The target was FliT, a flagellar protein from Pseudomonadota, possibly represented by a single domain. Its site spanned several helices, where nonpolar patches lay among charged side chains, many of them arginines.

Target sequence: MTSNEMLSTYEALSELTSTMLAAARQGEWDEVASLEARCRDHIGNLQQSGPIALDEREQRAKIAIVRAILQNDARIRALAEPRLHELQQRLSHTRQGQRGMKAYHAHRL

Starting 65-residue minibinder: MDIEEFLEFYLKNSDVLGPEFPEDEEVFKFIENLSPKEQIYLIDAIFADFLQITELEEKVEEEEQ

All structures and effects on binding were computed, and none was tested experimentally. Each step modified the best design so far, the incumbent, and was judged against it. Substituted positions belong to the binder.

The first step put phenylalanine in place of Tyr10, which hydrogen-bonded to target Asp73 and the backbone of Leu70 and Ala74, and valine in place of Ile53, which touched target Trp29, Ala80 and Leu84. With both made, the binder was predicted to grip more tightly, and it became the incumbent. Phe10 kept those neighbors without the hydrogen bonds, while Val53 lost Ala80. Nonpolar contact may have sufficed at position 10, but neither substitution was isolated.

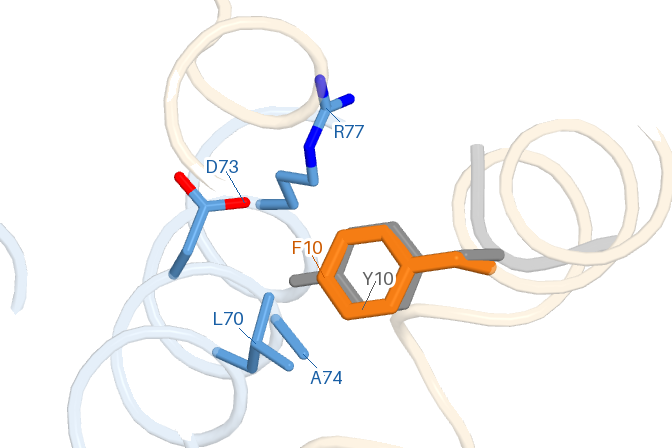
Phenylalanine in place of Tyr10 near target Leu70, Asp73 and Ala74, with the old side chain gray, the new one orange and target residues blue. Throughout, dashed lines are the polar contacts of just the one model drawn; the discussion ignores those that don't recur across predictions.

Isoleucine in place of Phe21, which touched target Leu70 and Gln71, was paired with leucine in place of Ile43, which lay against target Tyr10, Ile43, Val66 and Ile69. According to the prediction, this variant bound worse. Ile21 kept its partners, but Leu43 lost target Ile43, suggesting that the altered branching fitted less well.

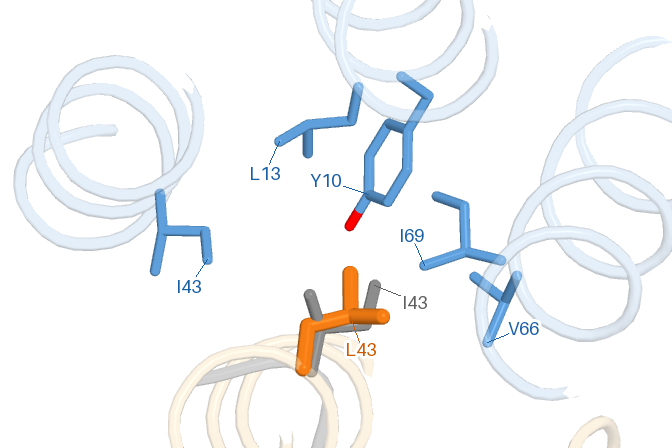
Leucine in place of Ile43 near target Tyr10, Ile43, Val66 and Ile69.

Alanine in place of Asp15, a loop residue that grazed target Ala78, made for a worse binder in the model. Ala15 touched target Ala78 and Glu81, while binder Gly18 lost its backbone hydrogen bond to target Arg75. The aspartate may have helped shape the loop.

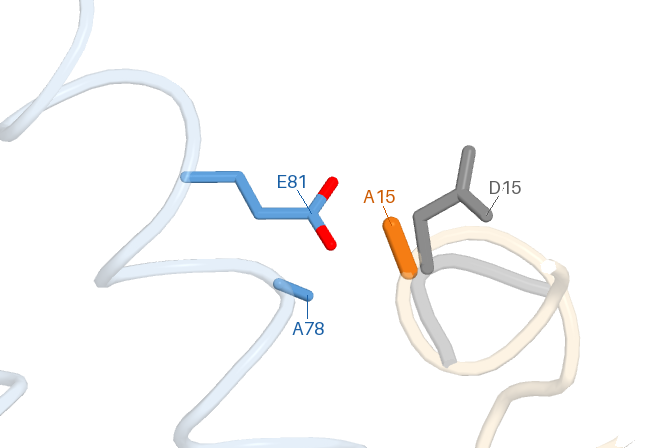
Alanine in place of Asp15 near target Ala78 and Glu81.

Next came leucine in place of Glu57, which formed a salt bridge with target Arg83 and touched Trp29 and Leu87. The edited binder was expected to bind much less strongly. Leu57 touched target Trp29, Arg83 and Leu84, but this nonpolar contact apparently could not replace the charge pair.

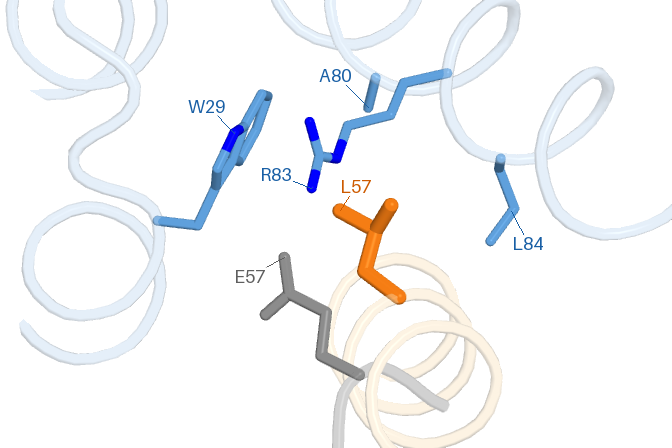
Leucine in place of Glu57 near target Trp29, Arg83 and Leu84, with the old binder superposed on the new pose.

Leucine was also tried in place of Asp44, which paired with target Arg40 and touched target Ile43. Modeling indicated that binding would be compromised. Leu44 kept the nonpolar contact, so the missing salt bridge was the likely cost.

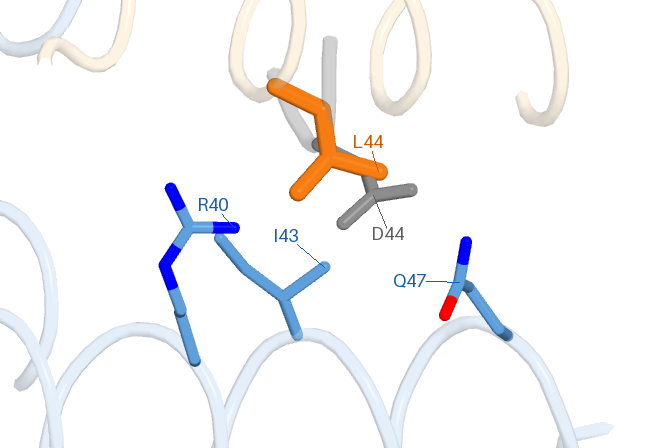
Leucine in place of Asp44 near target Arg40 and Ile43.

The following step combined tyrosine in place of Phe10, beside target Leu70, Asp73 and Ala74; leucine in place of Ile43, in its nonpolar patch; and isoleucine in place of Thr54, which hydrogen-bonded to the backbone of target Trp29 and Asp30. The predicted grip was looser. Tyr10 hydrogen-bonded to target Asp73, Leu43 retained only Ile69, and Ile54 moved against Val32, Ala33 and Glu36. Poorer packing or the loss of the threonine hydroxyl could have been responsible.

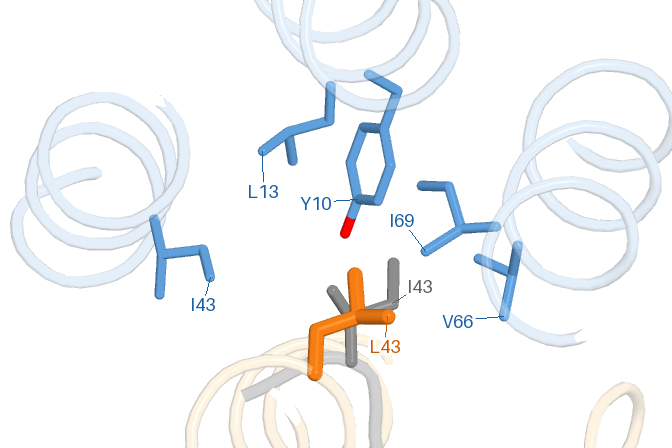
Leucine in place of Ile43 near target Tyr10, Val66 and Ile69.

With phenylalanine in place of Leu17, which brushed target Ala74, the variant was predicted to bind about as well as the incumbent and was not retained. The ring only skimmed target Gln71 and Ala74, consistent with a peripheral position.

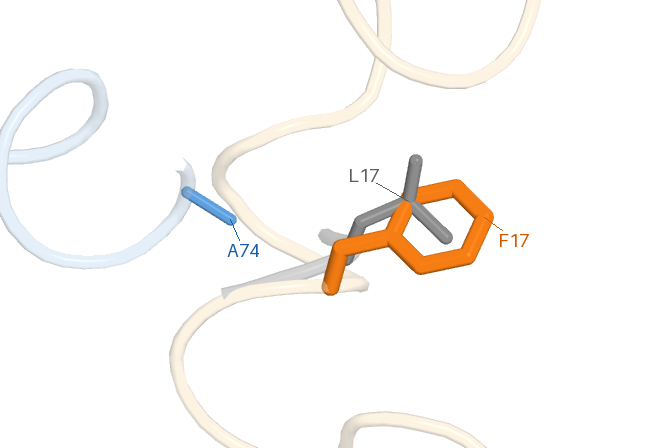
Phenylalanine in place of Leu17 near target Ala74.

Lysine in place of Leu51, which rested on target Ala33, made for a better binder in the model and was carried forward. Lys51 had only slight contact with target Ala33 and Glu36, but the backbone of binder Ala48 and Asp49 gained hydrogen bonds to Glu36. A positive charge may have suited this acidic neighborhood, although no salt bridge appeared.

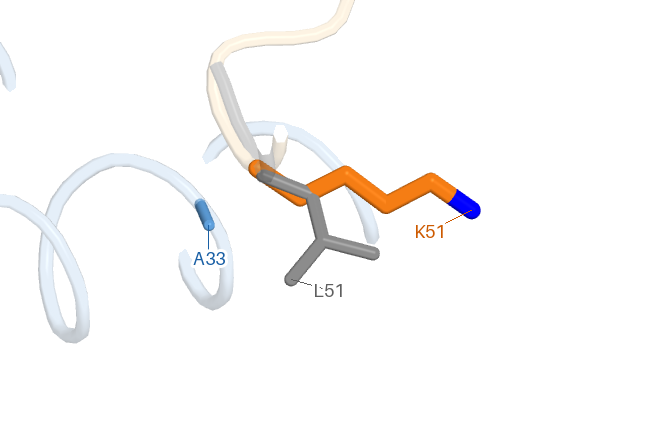
Lysine in place of Leu51 near target Ala33.

Leucine was then put in place of Phe50, which sat among target Met20, Val32, Glu36, Ile76, Arg77 and Ala80. This binder was expected to bind less strongly. Leu50 reached only target Met20 and Ile76, and the pose shifted, suggesting that the pocket needed the larger ring.

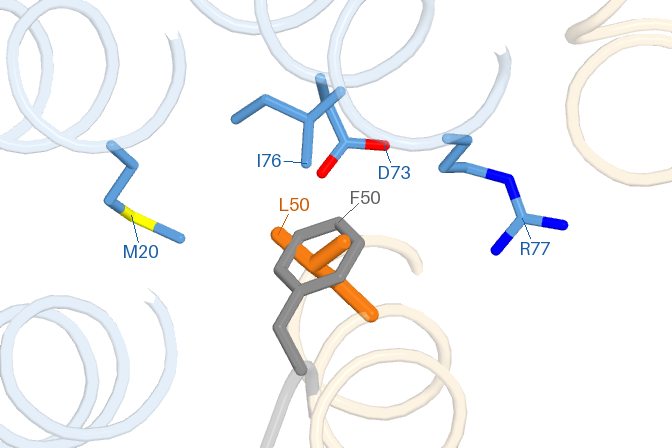
Leucine in place of Phe50 near target Met20, Ile76 and Arg77, with the old binder superposed on the new pose.

With leucine in place of Gln39, which hydrogen-bonded to target Lys62, computed binding was compromised. Leu39 touched target Tyr10, Lys62 and Val66, but offered the lysine no hydrogen-bond acceptor, which probably outweighed the added packing.

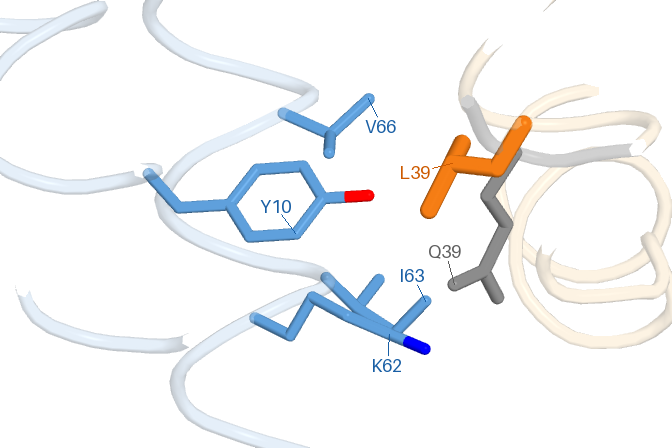
Leucine in place of Gln39 near target Tyr10, Lys62 and Val66.

Another step introduced aspartate in place of Pro19, which had no stable contact; glutamine in place of Phe21, which touched target Gln71; and serine in place of Glu63, which touched target Leu91. The binder was predicted to grip far more tightly and became the incumbent. Asp19 formed a salt bridge with target Arg25, Gln21 hydrogen-bonded to Asn72 while touching Ala68 and Gln71, and Ser63 met Thr94. The backbone of binder Asp15 also gained hydrogen bonds to target Gln71 and Arg75. Polar anchoring of the loop plausibly helped, although individual contributions were unresolved.

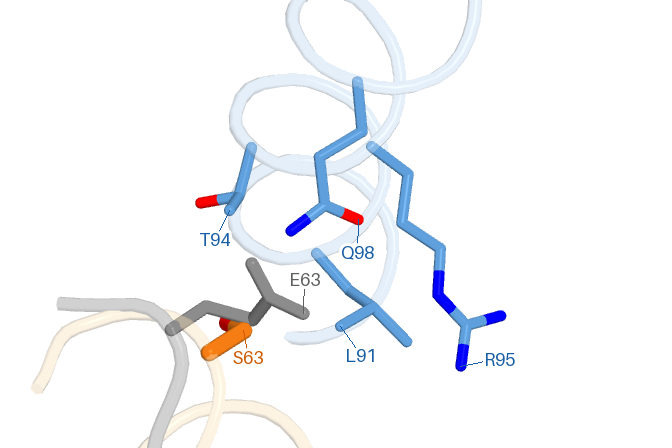
Serine in place of Glu63 near target Leu91, Thr94 and Arg95.

Serine in place of Asp19, the partner of target Arg25, was combined with glutamine in place of Pro22, which touched target Gln71, and isoleucine in place of Leu56, which touched target Leu87 and Gln88. According to the prediction, the variant bound far worse. Ser19 and Gln22 made no lasting contact, and Ile56 kept only target Leu87. Binder Asp15 lost its backbone hydrogen bonds, suggesting that the loop had loosened.

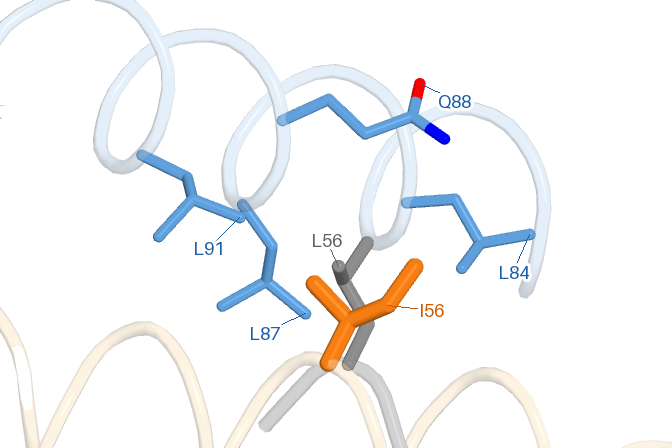
Isoleucine in place of Leu56 near target Leu87 and Gln88.

Valine was tried in place of Ile46, which touched target Leu70 and Asp73 and hydrogen-bonded through its backbone to Arg77. This made for an essentially unchanged binder in the model, and the incumbent stayed. Val46 preserved all these contacts, so the extra carbon of isoleucine appeared dispensable.

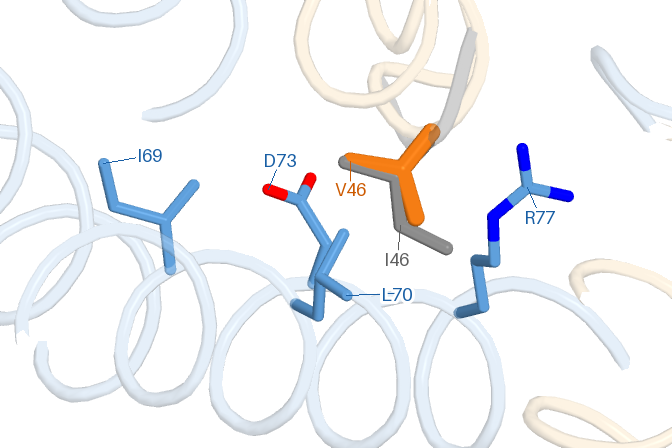
Valine in place of Ile46 near target Leu70, Asp73 and Arg77.

Threonine in place of the same Ile46 came with proline in place of Glu23, which grazed target Arg67, and aspartate in place of Glu32, which touched target Ile63. The binder was expected to bind much less strongly. Thr46 kept its contacts and added a hydrogen bond to target Asp73, Asp32 hydrogen-bonded to target Gln59, and Pro23 had no stable partner. Binder Asp15 again lost its backbone bonds, perhaps because proline constrained the loop, although no substitution could be singled out.

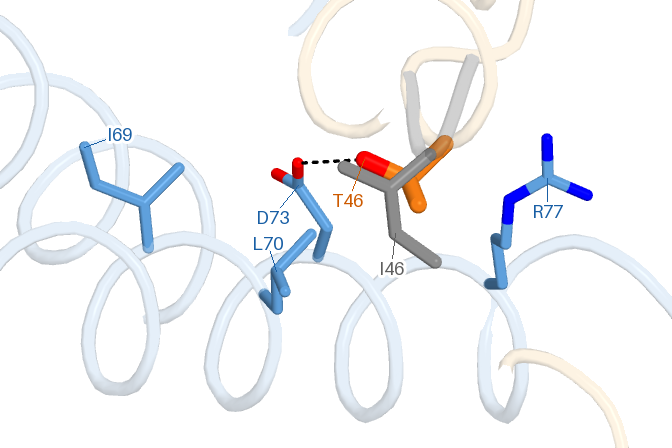
Threonine in place of Ile46 near target Leu70, Asp73 and Arg77.

Serine in place of Asp19, which paired with target Arg25, was next combined with tryptophan in place of Ile40, which touched target Leu46 and Gln47. Modeling indicated that binding would be severely compromised. Trp40 kept those partners, reached target Gly50 and Pro51 and hydrogen-bonded to target Tyr10, whereas Ser19 made no stable contact. Both variants carrying Ser19 thus pointed to the lost salt bridge, without isolating it.

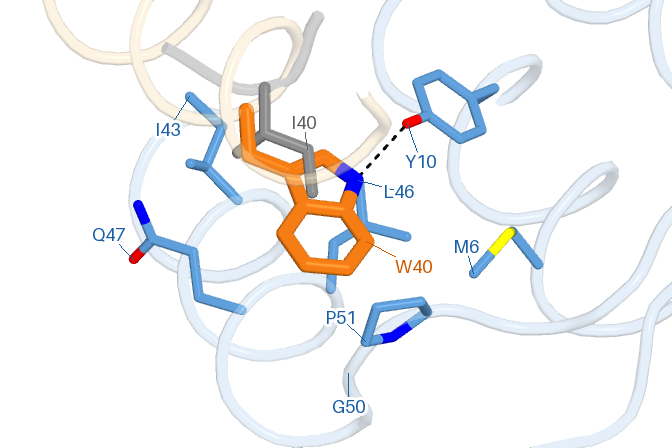
Tryptophan in place of Ile40 near target Tyr10, Leu46, Gln47, Gly50 and Pro51.

A further step put tryptophan in place of Phe10, which touched target Leu70 and Gln71; arginine in place of Gly18, whose backbone hydrogen-bonded to target Arg25 and Arg75; and aspartate in place of Glu64, which paired with target Arg90. The predicted grip was far looser. Trp10 touched target Leu70 and Ala74 and hydrogen-bonded to Asp73, but Arg18 lay against Arg75 without the backbone bonds, and Asp64 hardly reached Arg90. A positive charge among arginines and a shortened acid were both plausible causes.

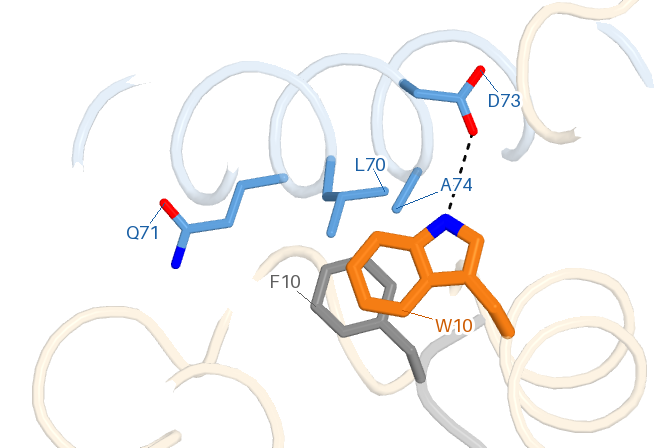
Tryptophan in place of Phe10 near target Leu70, Asp73 and Ala74.

Leucine in place of Phe10, beside target Leu70 and Gln71, was joined by glutamine in place of Glu32, beside target Ile63, and asparagine in place of Leu42, beside target Leu70. According to the prediction, the variant bound far worse. Leu10 and Gln32 kept their partners, but Asn42 scarcely touched target Leu70, and binder Phe6 lost contact with it. Thinner nonpolar cover over that leucine may have contributed.

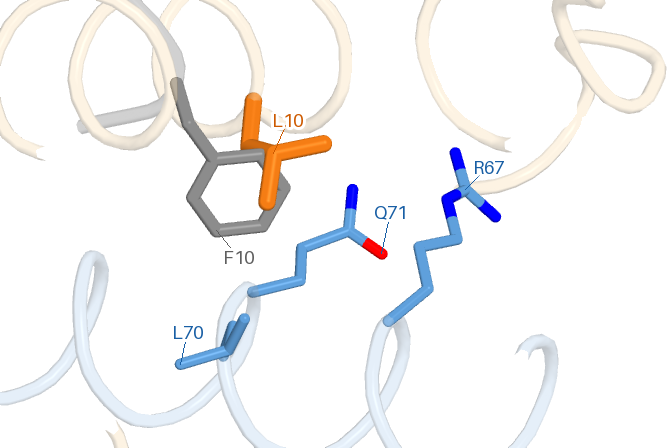
Leucine in place of Phe10 near target Leu70 and Gln71, with the old binder superposed on the new pose.

Alanine in place of Val16, which rested against target Ala74, Arg75 and Ala78, made for a worse binder in the model. Ala16 had no stable contact, and binder Asp15 and Gly18 lost backbone hydrogen bonds. The valine probably held the loop against the target.

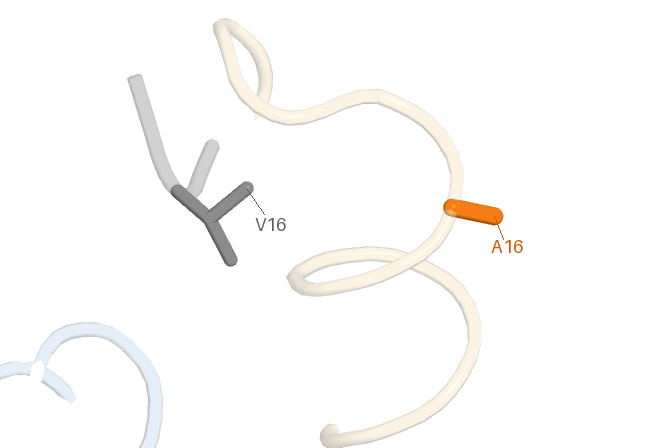
Alanine in place of Val16, with the old binder superposed on the new pose and no target residue near enough to show.

Serine in place of Glu32, which touched target Ile63, was paired with methionine in place of Phe47, which sat among target Met20, Glu36, Cys39, Ile43, Ile69 and Asp73. The binder was expected to bind much less strongly. Ser32 only brushed target Ile63, while Met47 added packing against Arg40 but lost Met20 and Ile69. The flexible chain may have filled the pocket less well, although its effect was not isolated.

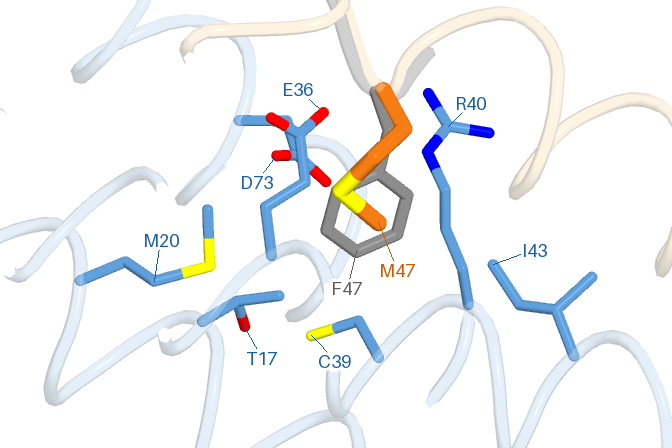
Methionine in place of Phe47 near target Met20, Glu36, Cys39, Ile43 and Asp73.

The best design overall carried Phe10, Asp19, Gln21, Lys51, Val53 and Ser63. It was predicted to bind far better than the starting design, with a confidently modeled interface.

Final sequence: MDIEEFLEFFLKNSDVLGDEQPEDEEVFKFIENLSPKEQIYLIDAIFADFKQVTELEEKVEESEQ

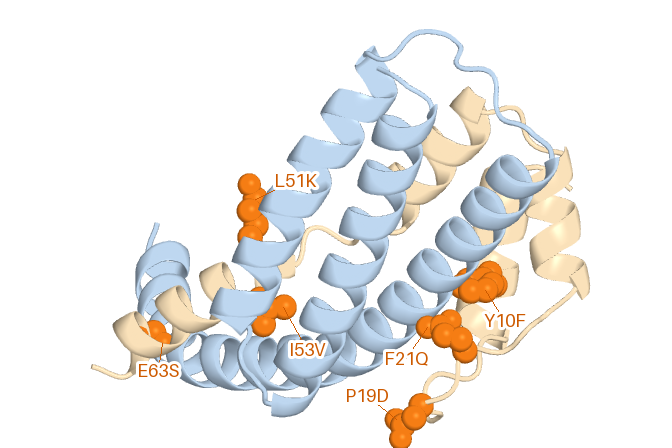
The final complex, with the target pale blue, the binder pale orange and side chains that differ from the start shown as orange spheres.

The predictions favored a nonpolar core bordered by matched polar groups. Binder Phe50 and, less certainly, Phe47 supplied large rings around target Met20. Ile43, Leu42 and Phe10 covered the surface around target Val66, Ile69 and Leu70, with isoleucine or valine acceptable at binder position 46. Val16 appeared to secure the loop. Acids were favored at binder positions 44 and 57, facing target Arg40 and Arg83, and on evidence from combined substitutions at 19 and 64, facing Arg25 and Arg90. Gln39 suited target Lys62, and lysine at 51 was preferred to leucine near target Glu36. The predictions argued against trading salt bridges or the Gln39 hydrogen bond for nonpolar contact, shrinking the core side chains, or disturbing the loop whose backbone bonded to target Arg25, Gln71 and Arg75.